Minibinder design against a DUF4115 domain-containing protein

The target is a DUF4115 domain-containing protein from a Planctomycetota bacterium, possibly just one domain of it.

Target sequence: MTPSLDPPIRAPSTVMEGGTLVVETAAGVKEVTIAIPGGGTRRVRVSNGRAEFLLPPGVRGGTPIFVGDGTKPVPFTTTVMVVGSP

Starting binder sequence: SNYYVRVRTRLKGSGEVDHLQIDVVEEARGVVVFRVSMPMLLERVQRELRRVERKIEAPGVSRNRKIALMQAKFILEWTIESLEEEMRQ

Modelled complex:
């Protein structure tokens, strides 16, 4: 795994339905926010440069998930697409 | 001089959200000046959120643009909450 040079958070471009989203963070990021359309926003603690979030039931393939680094007032964000299970 | 806040969602060439651009503009010259009161900034960000929400619901918006607009909505909601917290201090 090659470390990224720049963003405060890094996440895979996709995650499977029912899967666990793993977000990697730069030093100093203590918490990430995860927003699911229609499902509200969740805060996930960072431990050892990682945050793990199990997708709730009902989050189907084609759903975008937005991950933010918690910077105020404007966060850095990235998008993870949910893909359907086989 | 009269000044106004211009808040716009800026996209990458891919269509993904790149950043939220916040300008304070001198009205007479159209020159961007960074200085704004918190209530005026909050009002402008709230206006941009309403604009983005309308665009998400517009007929004919492509899937990729809709996803980018939803990302912008997420950013704007976070920004509003952050500014409201600042004002409560």
């Amino acid at each position: 795994m090659t470390p990224s040079l720049d963003p405060p958070i890094r996440a895979p471009s996709t995650v499977m339905e029912g899967g666990t989203l793993v977000v990697e963070t730069a030093a100093g990021v203590k918490e990430v926010t995860i927003a699911i359309p229609g499902g509200g926003t969740r805060r996930v603690r960072v431990s050892n440069g990682r945050a793990e979030f199990l997708l709730p039931p009902g989050v189907r393939g084609g759903t975008p998930i937005f991950v933010g680094d918690g910077t105020k007032p404007v966060p850095f964000t990235t998008t993870v697409m949910v893909v359907g299970s086989p | 001089s009269n000044y106004y806040v211009r808040v716009r969602t800026r996209l990458k060439g891919s269509g993904e959200v790149d950043h939220l651009q916040i300008d304070v503009v001198e009205e007479a010259r159209g020159v961007v000046v960074f200085r704004v009161s918190m209530p005026m900034l909050l009002e402008r960000v709230q206006r941009e959120l309403r604009r983005v929400e309308r665009k998400i619901e517009a007929p004919g918006v492509s899937r990729n643009r809709k996803i980018a607009l939803m990302q912008a909505k997420f950013i704007l909601e976070w920004t509003i909450e952050s500014l409201e917290e600042e004002m409560r201090q």

Every structure here, and every gain, loss or lack of change in binding, is computed rather than measured.

Trial 1. The binder takes glutamate in place of Gln71, leucine in place of Ile75 and serine in place of Glu85, all on its second helix. Predicted affinity is much lower. In the starting design, Gln71 lies against target Phe66 and hydrogen-bonds to Thr77 and Thr79, Ile75 rests on Pro75 and Thr77, and Glu85 forms a salt bridge with Lys72. The variant cannot be placed reliably on the target, so its contacts are unknown. The starting design remains the incumbent.

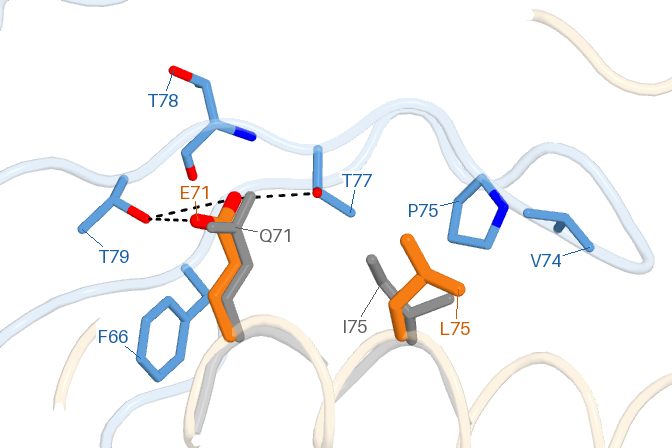
Glutamate at 71 and leucine at 75 near target Phe66, Pro75, Thr77 and Thr79, with old side chains gray, new ones orange and target residues blue. The close-ups each come from a single predicted structure, whose polar contacts are dashed; the description keeps to bonds found in a majority of the models.

Trial 2. With threonine in place of Ile75, predicted affinity is essentially unchanged. Threonine keeps the contacts with target Pro75 and Thr77 and adds a hydrogen bond to Thr77. Binder Tyr3 and Val5 gain backbone hydrogen bonds to the target, while Phe74 and Trp78 lose some packing. These shifts may cancel, and the incumbent stays.

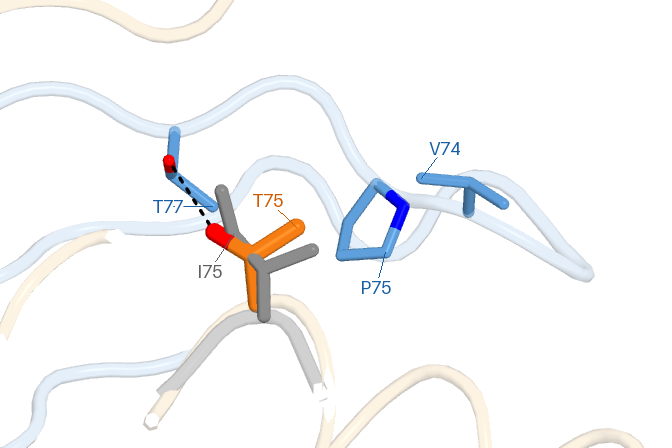
Threonine at 75 with target Val74, Pro75 and Thr77.

Trial 3. Aspartates go in place of binder Thr79 and Glu85, and the modelled interaction gets weaker. Thr79 sits against target Pro73 and hydrogen-bonds to its backbone, whereas aspartate only grazes it. Asp85 keeps the salt bridge to Lys72, so the loss at 79 is the likelier cause, since a charged carboxylate cannot normally donate that hydrogen bond. Both mutations are dropped.

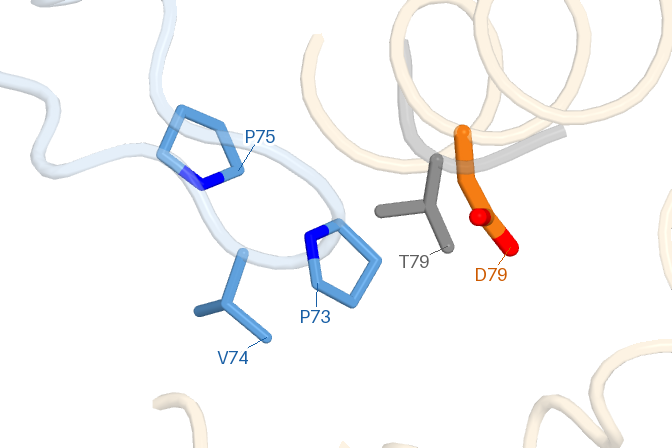
Aspartate at 79 with target Pro73, Val74 and Pro75.

Trial 4. With tyrosine in place of Gln71 and valine in place of Ile75, the binder is predicted to bind far more weakly. No trustworthy bound structure emerges. A bulky ring may not fit where glutamine reaches target Thr77 and Thr79, though the two mutations are not separated. The incumbent stands.

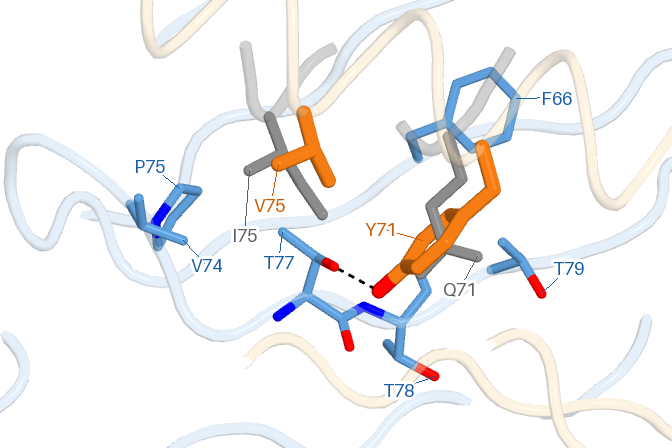
Tyrosine at 71 and valine at 75 with target Phe66, Pro75, Thr77 and Thr79.

Trial 5. Glutamate in place of Ser82, on the second helix, is computed to be unfavorable. Serine touches target Lys72 and Pro73. Glutamate forms a salt bridge with Lys72 but leaves Pro73, and binder Glu85 loses its own bridge to that lysine. Binder Trp78 and Thr79 also lose packing. The new ion pair seems merely to replace an old one at the expense of fit, and serine is kept.

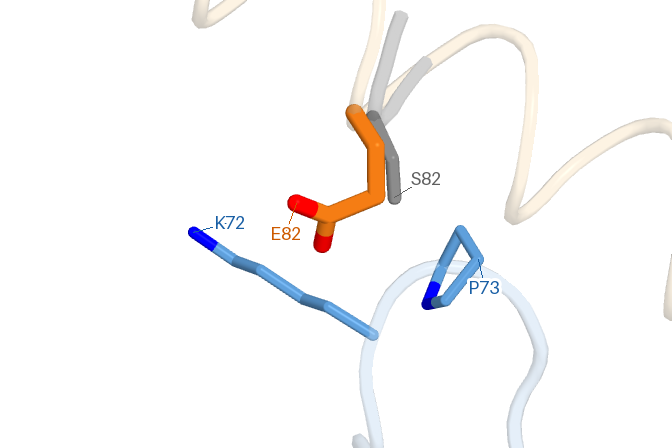
Glutamate at 82 with target Lys72 and Pro73.

Trial 6. Methionine in place of Ile67, early in the second helix, lowers predicted affinity. Isoleucine contacts both Pro64 and Met81 of the target, while methionine reaches only Met81. The compact, branched side chain probably fills this nonpolar patch better than a long, flexible one. Ile67 stays.

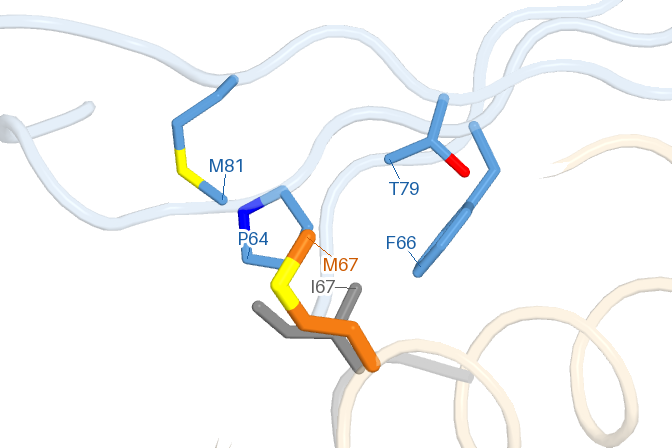
Methionine at 67 with target Pro64, Phe66, Thr79 and Met81.

Trial 7. Valine in place of Gln71 together with leucine in place of Phe74 is computed to be strongly unfavorable. Binder Phe74 spreads across target Thr33, Ala35, Phe66, Gly68 and Thr77. Leucine offers less surface, and valine cannot make the side-chain hydrogen bonds of glutamine. Either could matter, but the variant's placement is too uncertain to tell. Neither is retained.

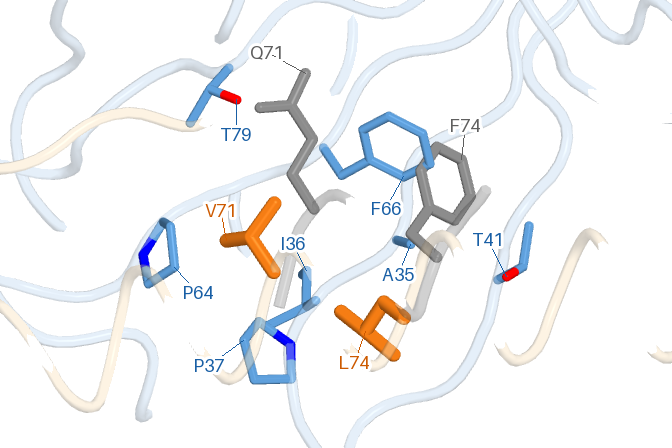
Leucine at 74 and valine at 71 with target Ala35, Pro37, Phe66 and Thr79.

Trial 8. With threonine in place of Ser82, the binder is predicted to bind more tightly. Threonine touches the same target residues, Lys72 and Pro73. Binder Met40 gains contact with Pro73, while Thr79 loses its packing there and Ile75 leaves Pro75. The extra methyl group may make a snugger fit against this loop, although the contacts alone do not show why. This design becomes the incumbent.

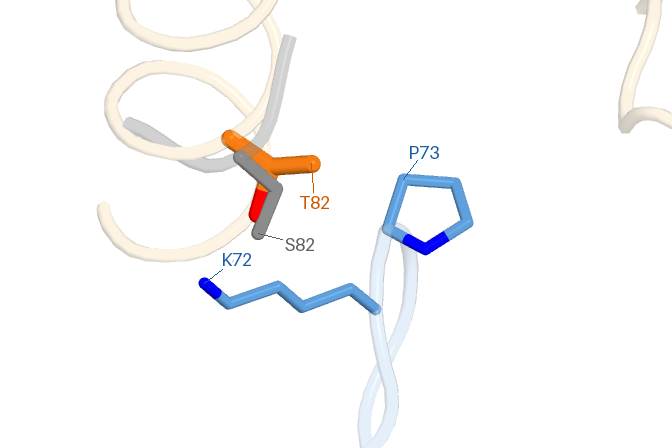
Threonine at 82 with target Lys72 and Pro73.

Trial 9. Isoleucine in place of Val7, on the binder's first strand, leaves predicted affinity about where it was. Valine only brushes target Val74, and the longer isoleucine settles against it. That extra nonpolar contact is apparently too small to matter, and Val7 remains.

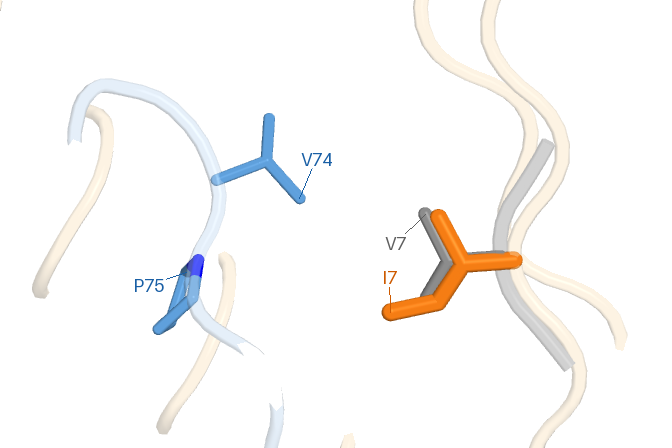
Isoleucine at 7 with target Val74 and Pro75.

Trial 10. Arginine goes in place of Gln21 on the second strand, and glutamine in place of Trp78 on the second helix. The modelled interaction gets much stronger. Position 21 has no lasting contact with the target before or after. Tryptophan lies against target Gly70, Lys72 and Pro75 and hydrogen-bonds to the Thr71 backbone, whereas glutamine touches only Pro75. The contacts do not explain the gain, and neither mutation can be credited alone. Both enter the incumbent.

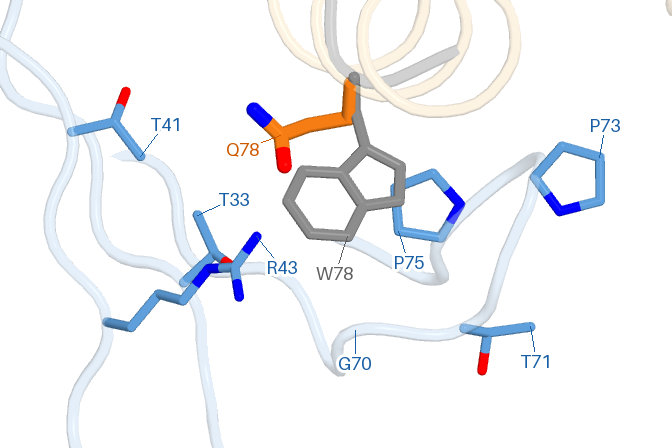
Glutamine at 78 with target Gly70, Thr71, Pro73 and Pro75.

Trial 11. With glutamate in place of Thr9 on the first strand and phenylalanine in place of Ile67, predicted affinity is far lower. Glu9 loses threonine's faint contact with target Val74. Phe67 still meets Pro64 and Met81, but binder Met70 leaves Pro64, Val17 leaves Pro73, and Ile22 takes over from Leu20 on Val74. The larger ring or the new charge may shift how the binder sits. The incumbent is unchanged.

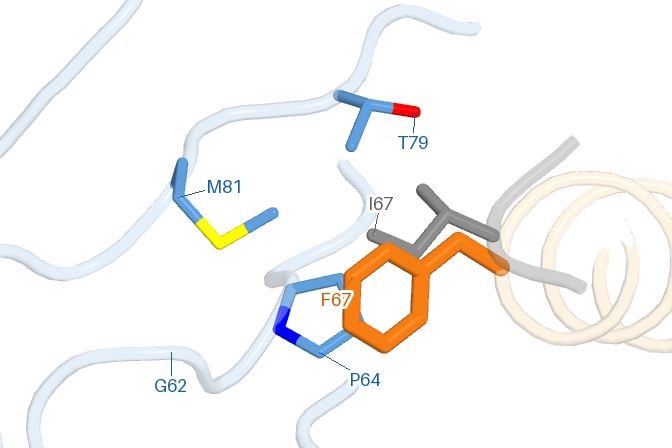
Phenylalanine at 67 with target Gly62, Pro64, Thr79 and Met81.

Trial 12. The mutations are lysine in place of Val17, threonine in place of Gln71 and leucine in place of Ile75. The variant is predicted to bind much more weakly. Val17, in a binder loop, normally gives target Pro73 a nonpolar partner, and threonine may be too short to span Thr77 and Thr79 as glutamine does. Without a dependable model of the complex these remain guesses. All three mutations are discarded.

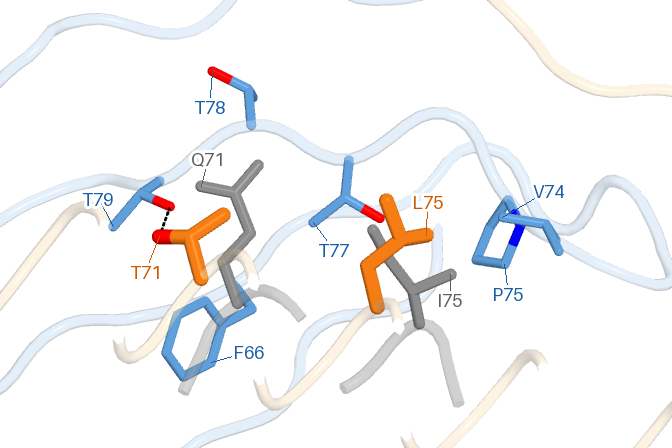
Threonine at 71 and leucine at 75 with target Phe66, Pro75, Thr77 and Thr79.

Trial 13. Lysine in place of Thr9, tyrosine in place of Arg63 and asparagine in place of Gln71 are together computed to be highly unfavorable. Lys9 finds no stable partner. Tyr63, on the second helix, improves on arginine's glancing contacts by hydrogen-bonding to the target's Gly62 backbone and packing against Met81. Asn71 keeps Phe66 and a hydrogen bond to Thr77 but loses those to Thr79 and the Thr77 backbone, suggesting that the shorter amide lacks reach. Binder Ile22 and Val24 also replace Leu20 and Val17 on target Val74 and Pro73. The incumbent holds.

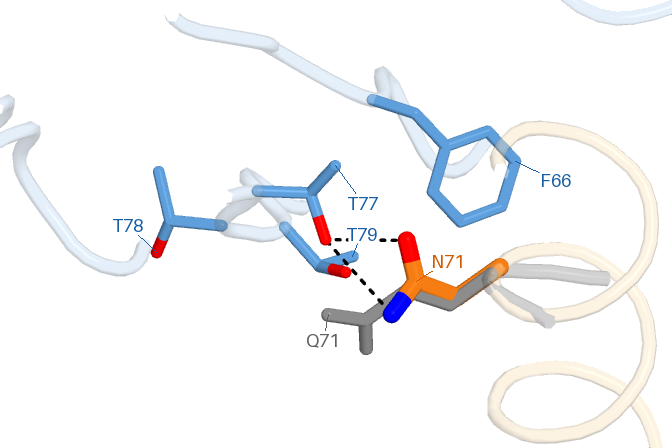
Asparagine at 71 with target Phe66, Thr77, Thr78 and Thr79.

Trial 14. With methionine in place of Ile67, phenylalanine in place of Met70 and glutamine in place of Glu85, the modelled interaction gets far weaker. Binder Met70 fits against target Pro37, Pro64 and Phe66, where a rigid ring might crowd, while Glu85 is only marginally in touch with Lys72 here. Met67 was already unfavorable alone, and the variant's binding position is unresolved, so the loss cannot be apportioned. Nothing is carried forward.

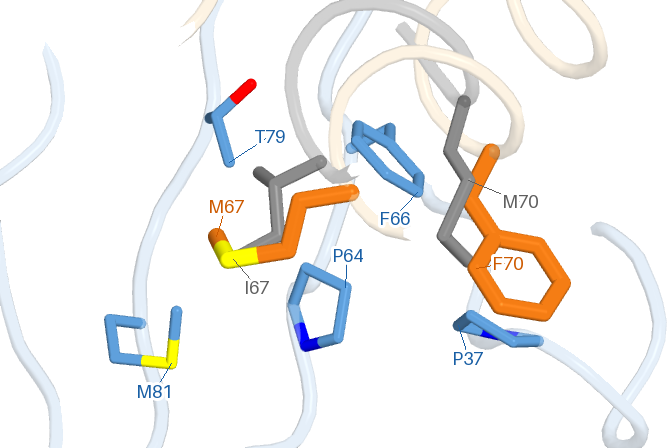
Methionine at 67 and phenylalanine at 70 with target Pro37, Pro64, Phe66 and Met81.

Trial 15. Alanine goes in place of Ser37 on the third strand, with alanine in place of Glu48 and glycine in place of Glu57 on the first helix. Predicted affinity is higher. None of these positions holds a contact with the target before or after, although binder Thr9 now packs against target Val74. The effect is presumably indirect, perhaps through the binder's shape or charge. All three join the incumbent.

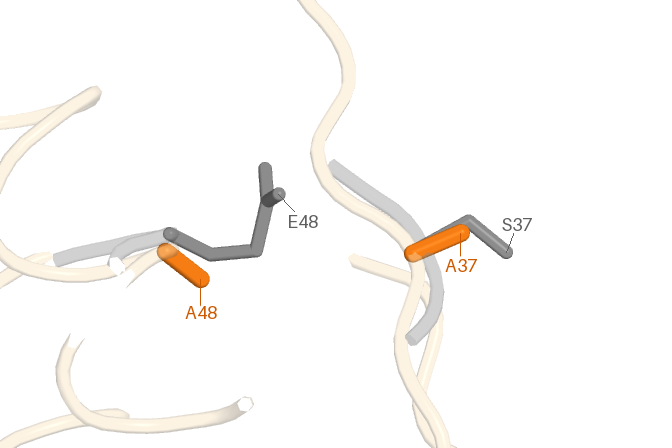
Alanines at binder positions 37 and 48, with no target residue near enough to be drawn.

Trial 16. Valine in place of Ile75, phenylalanine in place of Gln78 and serine in place of Glu85 are computed to be roughly neutral. Valine keeps the contact with target Thr77, and phenylalanine extends from Pro75 to Gly70, Thr71 and Lys72. Serine gives up the salt bridge to Lys72, and binder Arg63 loses packing on Gly62. Gains and losses may balance, or each may count for little. The incumbent stays.

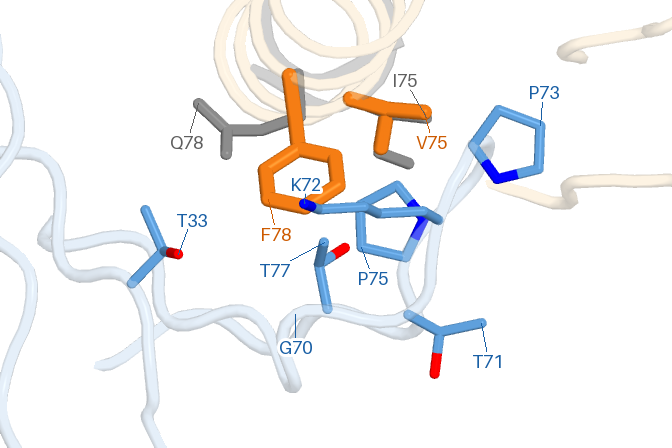
Phenylalanine at 78 and valine at 75 with target Gly70, Thr71, Lys72, Pro75 and Thr77.

Trial 17. With glutamine in place of Arg63 and methionine in place of Gln71, the binder is predicted to bind more weakly. Gln63 loses arginine's hydrogen bond to the target's Gly62 backbone. Met71 lies along Phe66, Thr77, Thr78 and Thr79 but makes no hydrogen bonds to them. Broader packing does not appear to repay the polar contacts lost at the two positions. The pair is set aside.

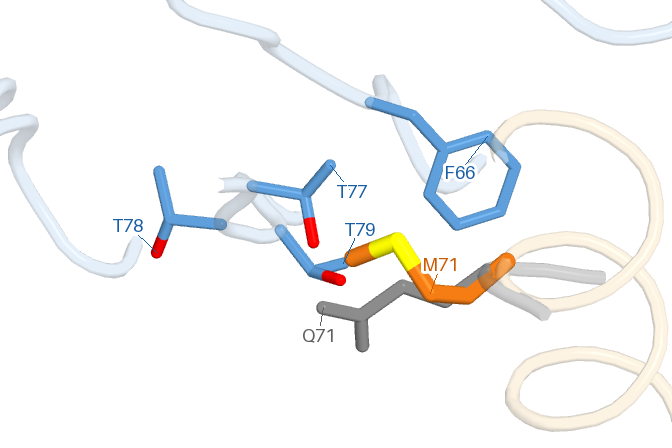
Methionine at 71 with target Phe66, Thr77, Thr78 and Thr79.

Trial 18. Leucine in place of Ile75 makes no appreciable difference to predicted affinity. It adds target Val74 and Pro75 to the existing contact with Thr77, and binder Gln71 gains a hydrogen bond to the Thr77 backbone. This tolerance suggests that the losses in trials 1 and 12 came from the accompanying mutations, which both times included one at Gln71. The incumbent keeps isoleucine.

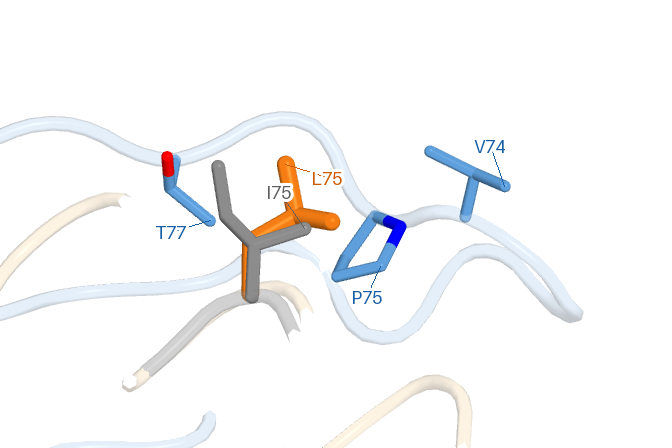
Leucine at 75 with target Val74, Pro75 and Thr77.

Trial 19. Asparagine in place of Val17, alanine in place of Phe74 and arginine in place of Glu81 lower predicted affinity sharply. Asn17 lets go of target Pro73, and position 81, on the second helix, swaps a marginal contact with Arg43 for one with Thr41. Of the broad patch that Phe74 covers on the target's strands, alanine reaches only Phe66. Removing the ring is the likeliest cause, though it is not tested alone. The incumbent stands.

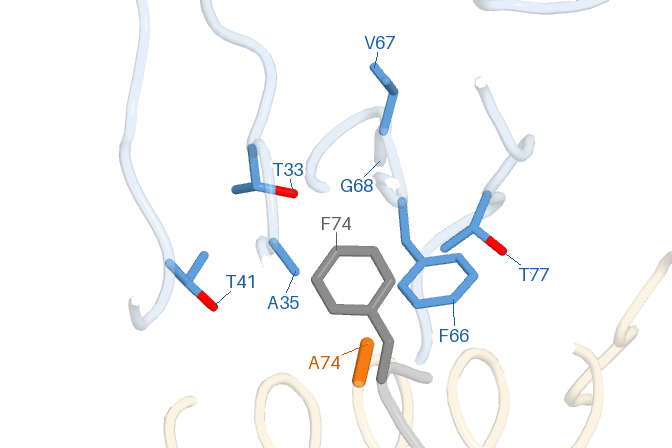
Alanine at 74 with target Thr33, Ala35, Phe66, Val67, Gly68 and Thr77.

The best design is the incumbent from trial 15, predicted to bind far more tightly than the start, with a confidently modelled interface. It carries Arg21, Ala37, Ala48, Gly57, Gln78 and Thr82.

Final binder sequence: SNYYVRVRTRLKGSGEVDHLRIDVVEEARGVVVFRVAMPMLLERVQRALRRVERKIGAPGVSRNRKIALMQAKFILEQTIETLEEEMRQ

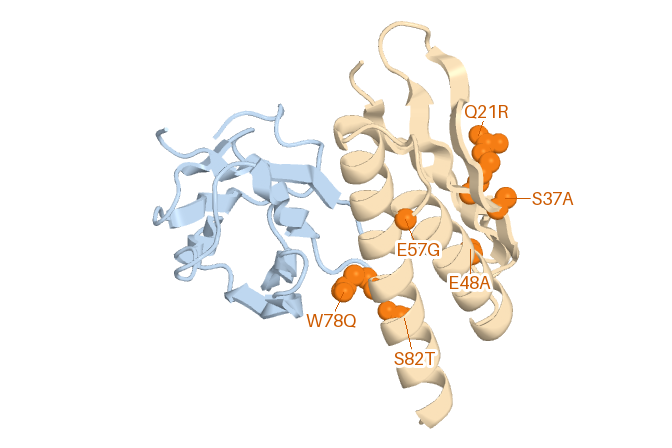
The final complex, with the target pale blue, the binder pale orange and side chains that differ from the start as orange spheres.

The predictions favor a binder whose second helix lays nonpolar side chains across the target's strands: branched Ile67 on Pro64 and Met81, flexible Met70 against Pro37, Pro64 and Phe66, and aromatic Phe74 over the patch around Ala35, Phe66 and Gly68. Among them, binder position 71 appears to need the length and amide of glutamine to hydrogen-bond with target Thr77 and Thr79. Every variant that replaces it has lower predicted affinity, though each carries other mutations too.

At the target loop from Lys72 to Pro75, the predictions favor small, uncharged threonines at binder positions 79 and 82, with Thr9, Val17 and Leu20 also covering target Pro73 and Val74. Position 75 accepts several small or medium side chains. Position 78 does well with glutamine, introduced alongside Arg21, and has no evident need for a large ring.

The predictions argue against methionine at 67 and glutamate at 82. Less firmly, because the mutations come in groups, they argue against shrinking Phe74, putting rings at 67 or 70, and placing charges at 9, 17 or 79. Extra contacts alone are a poor guide to computed affinity on this target.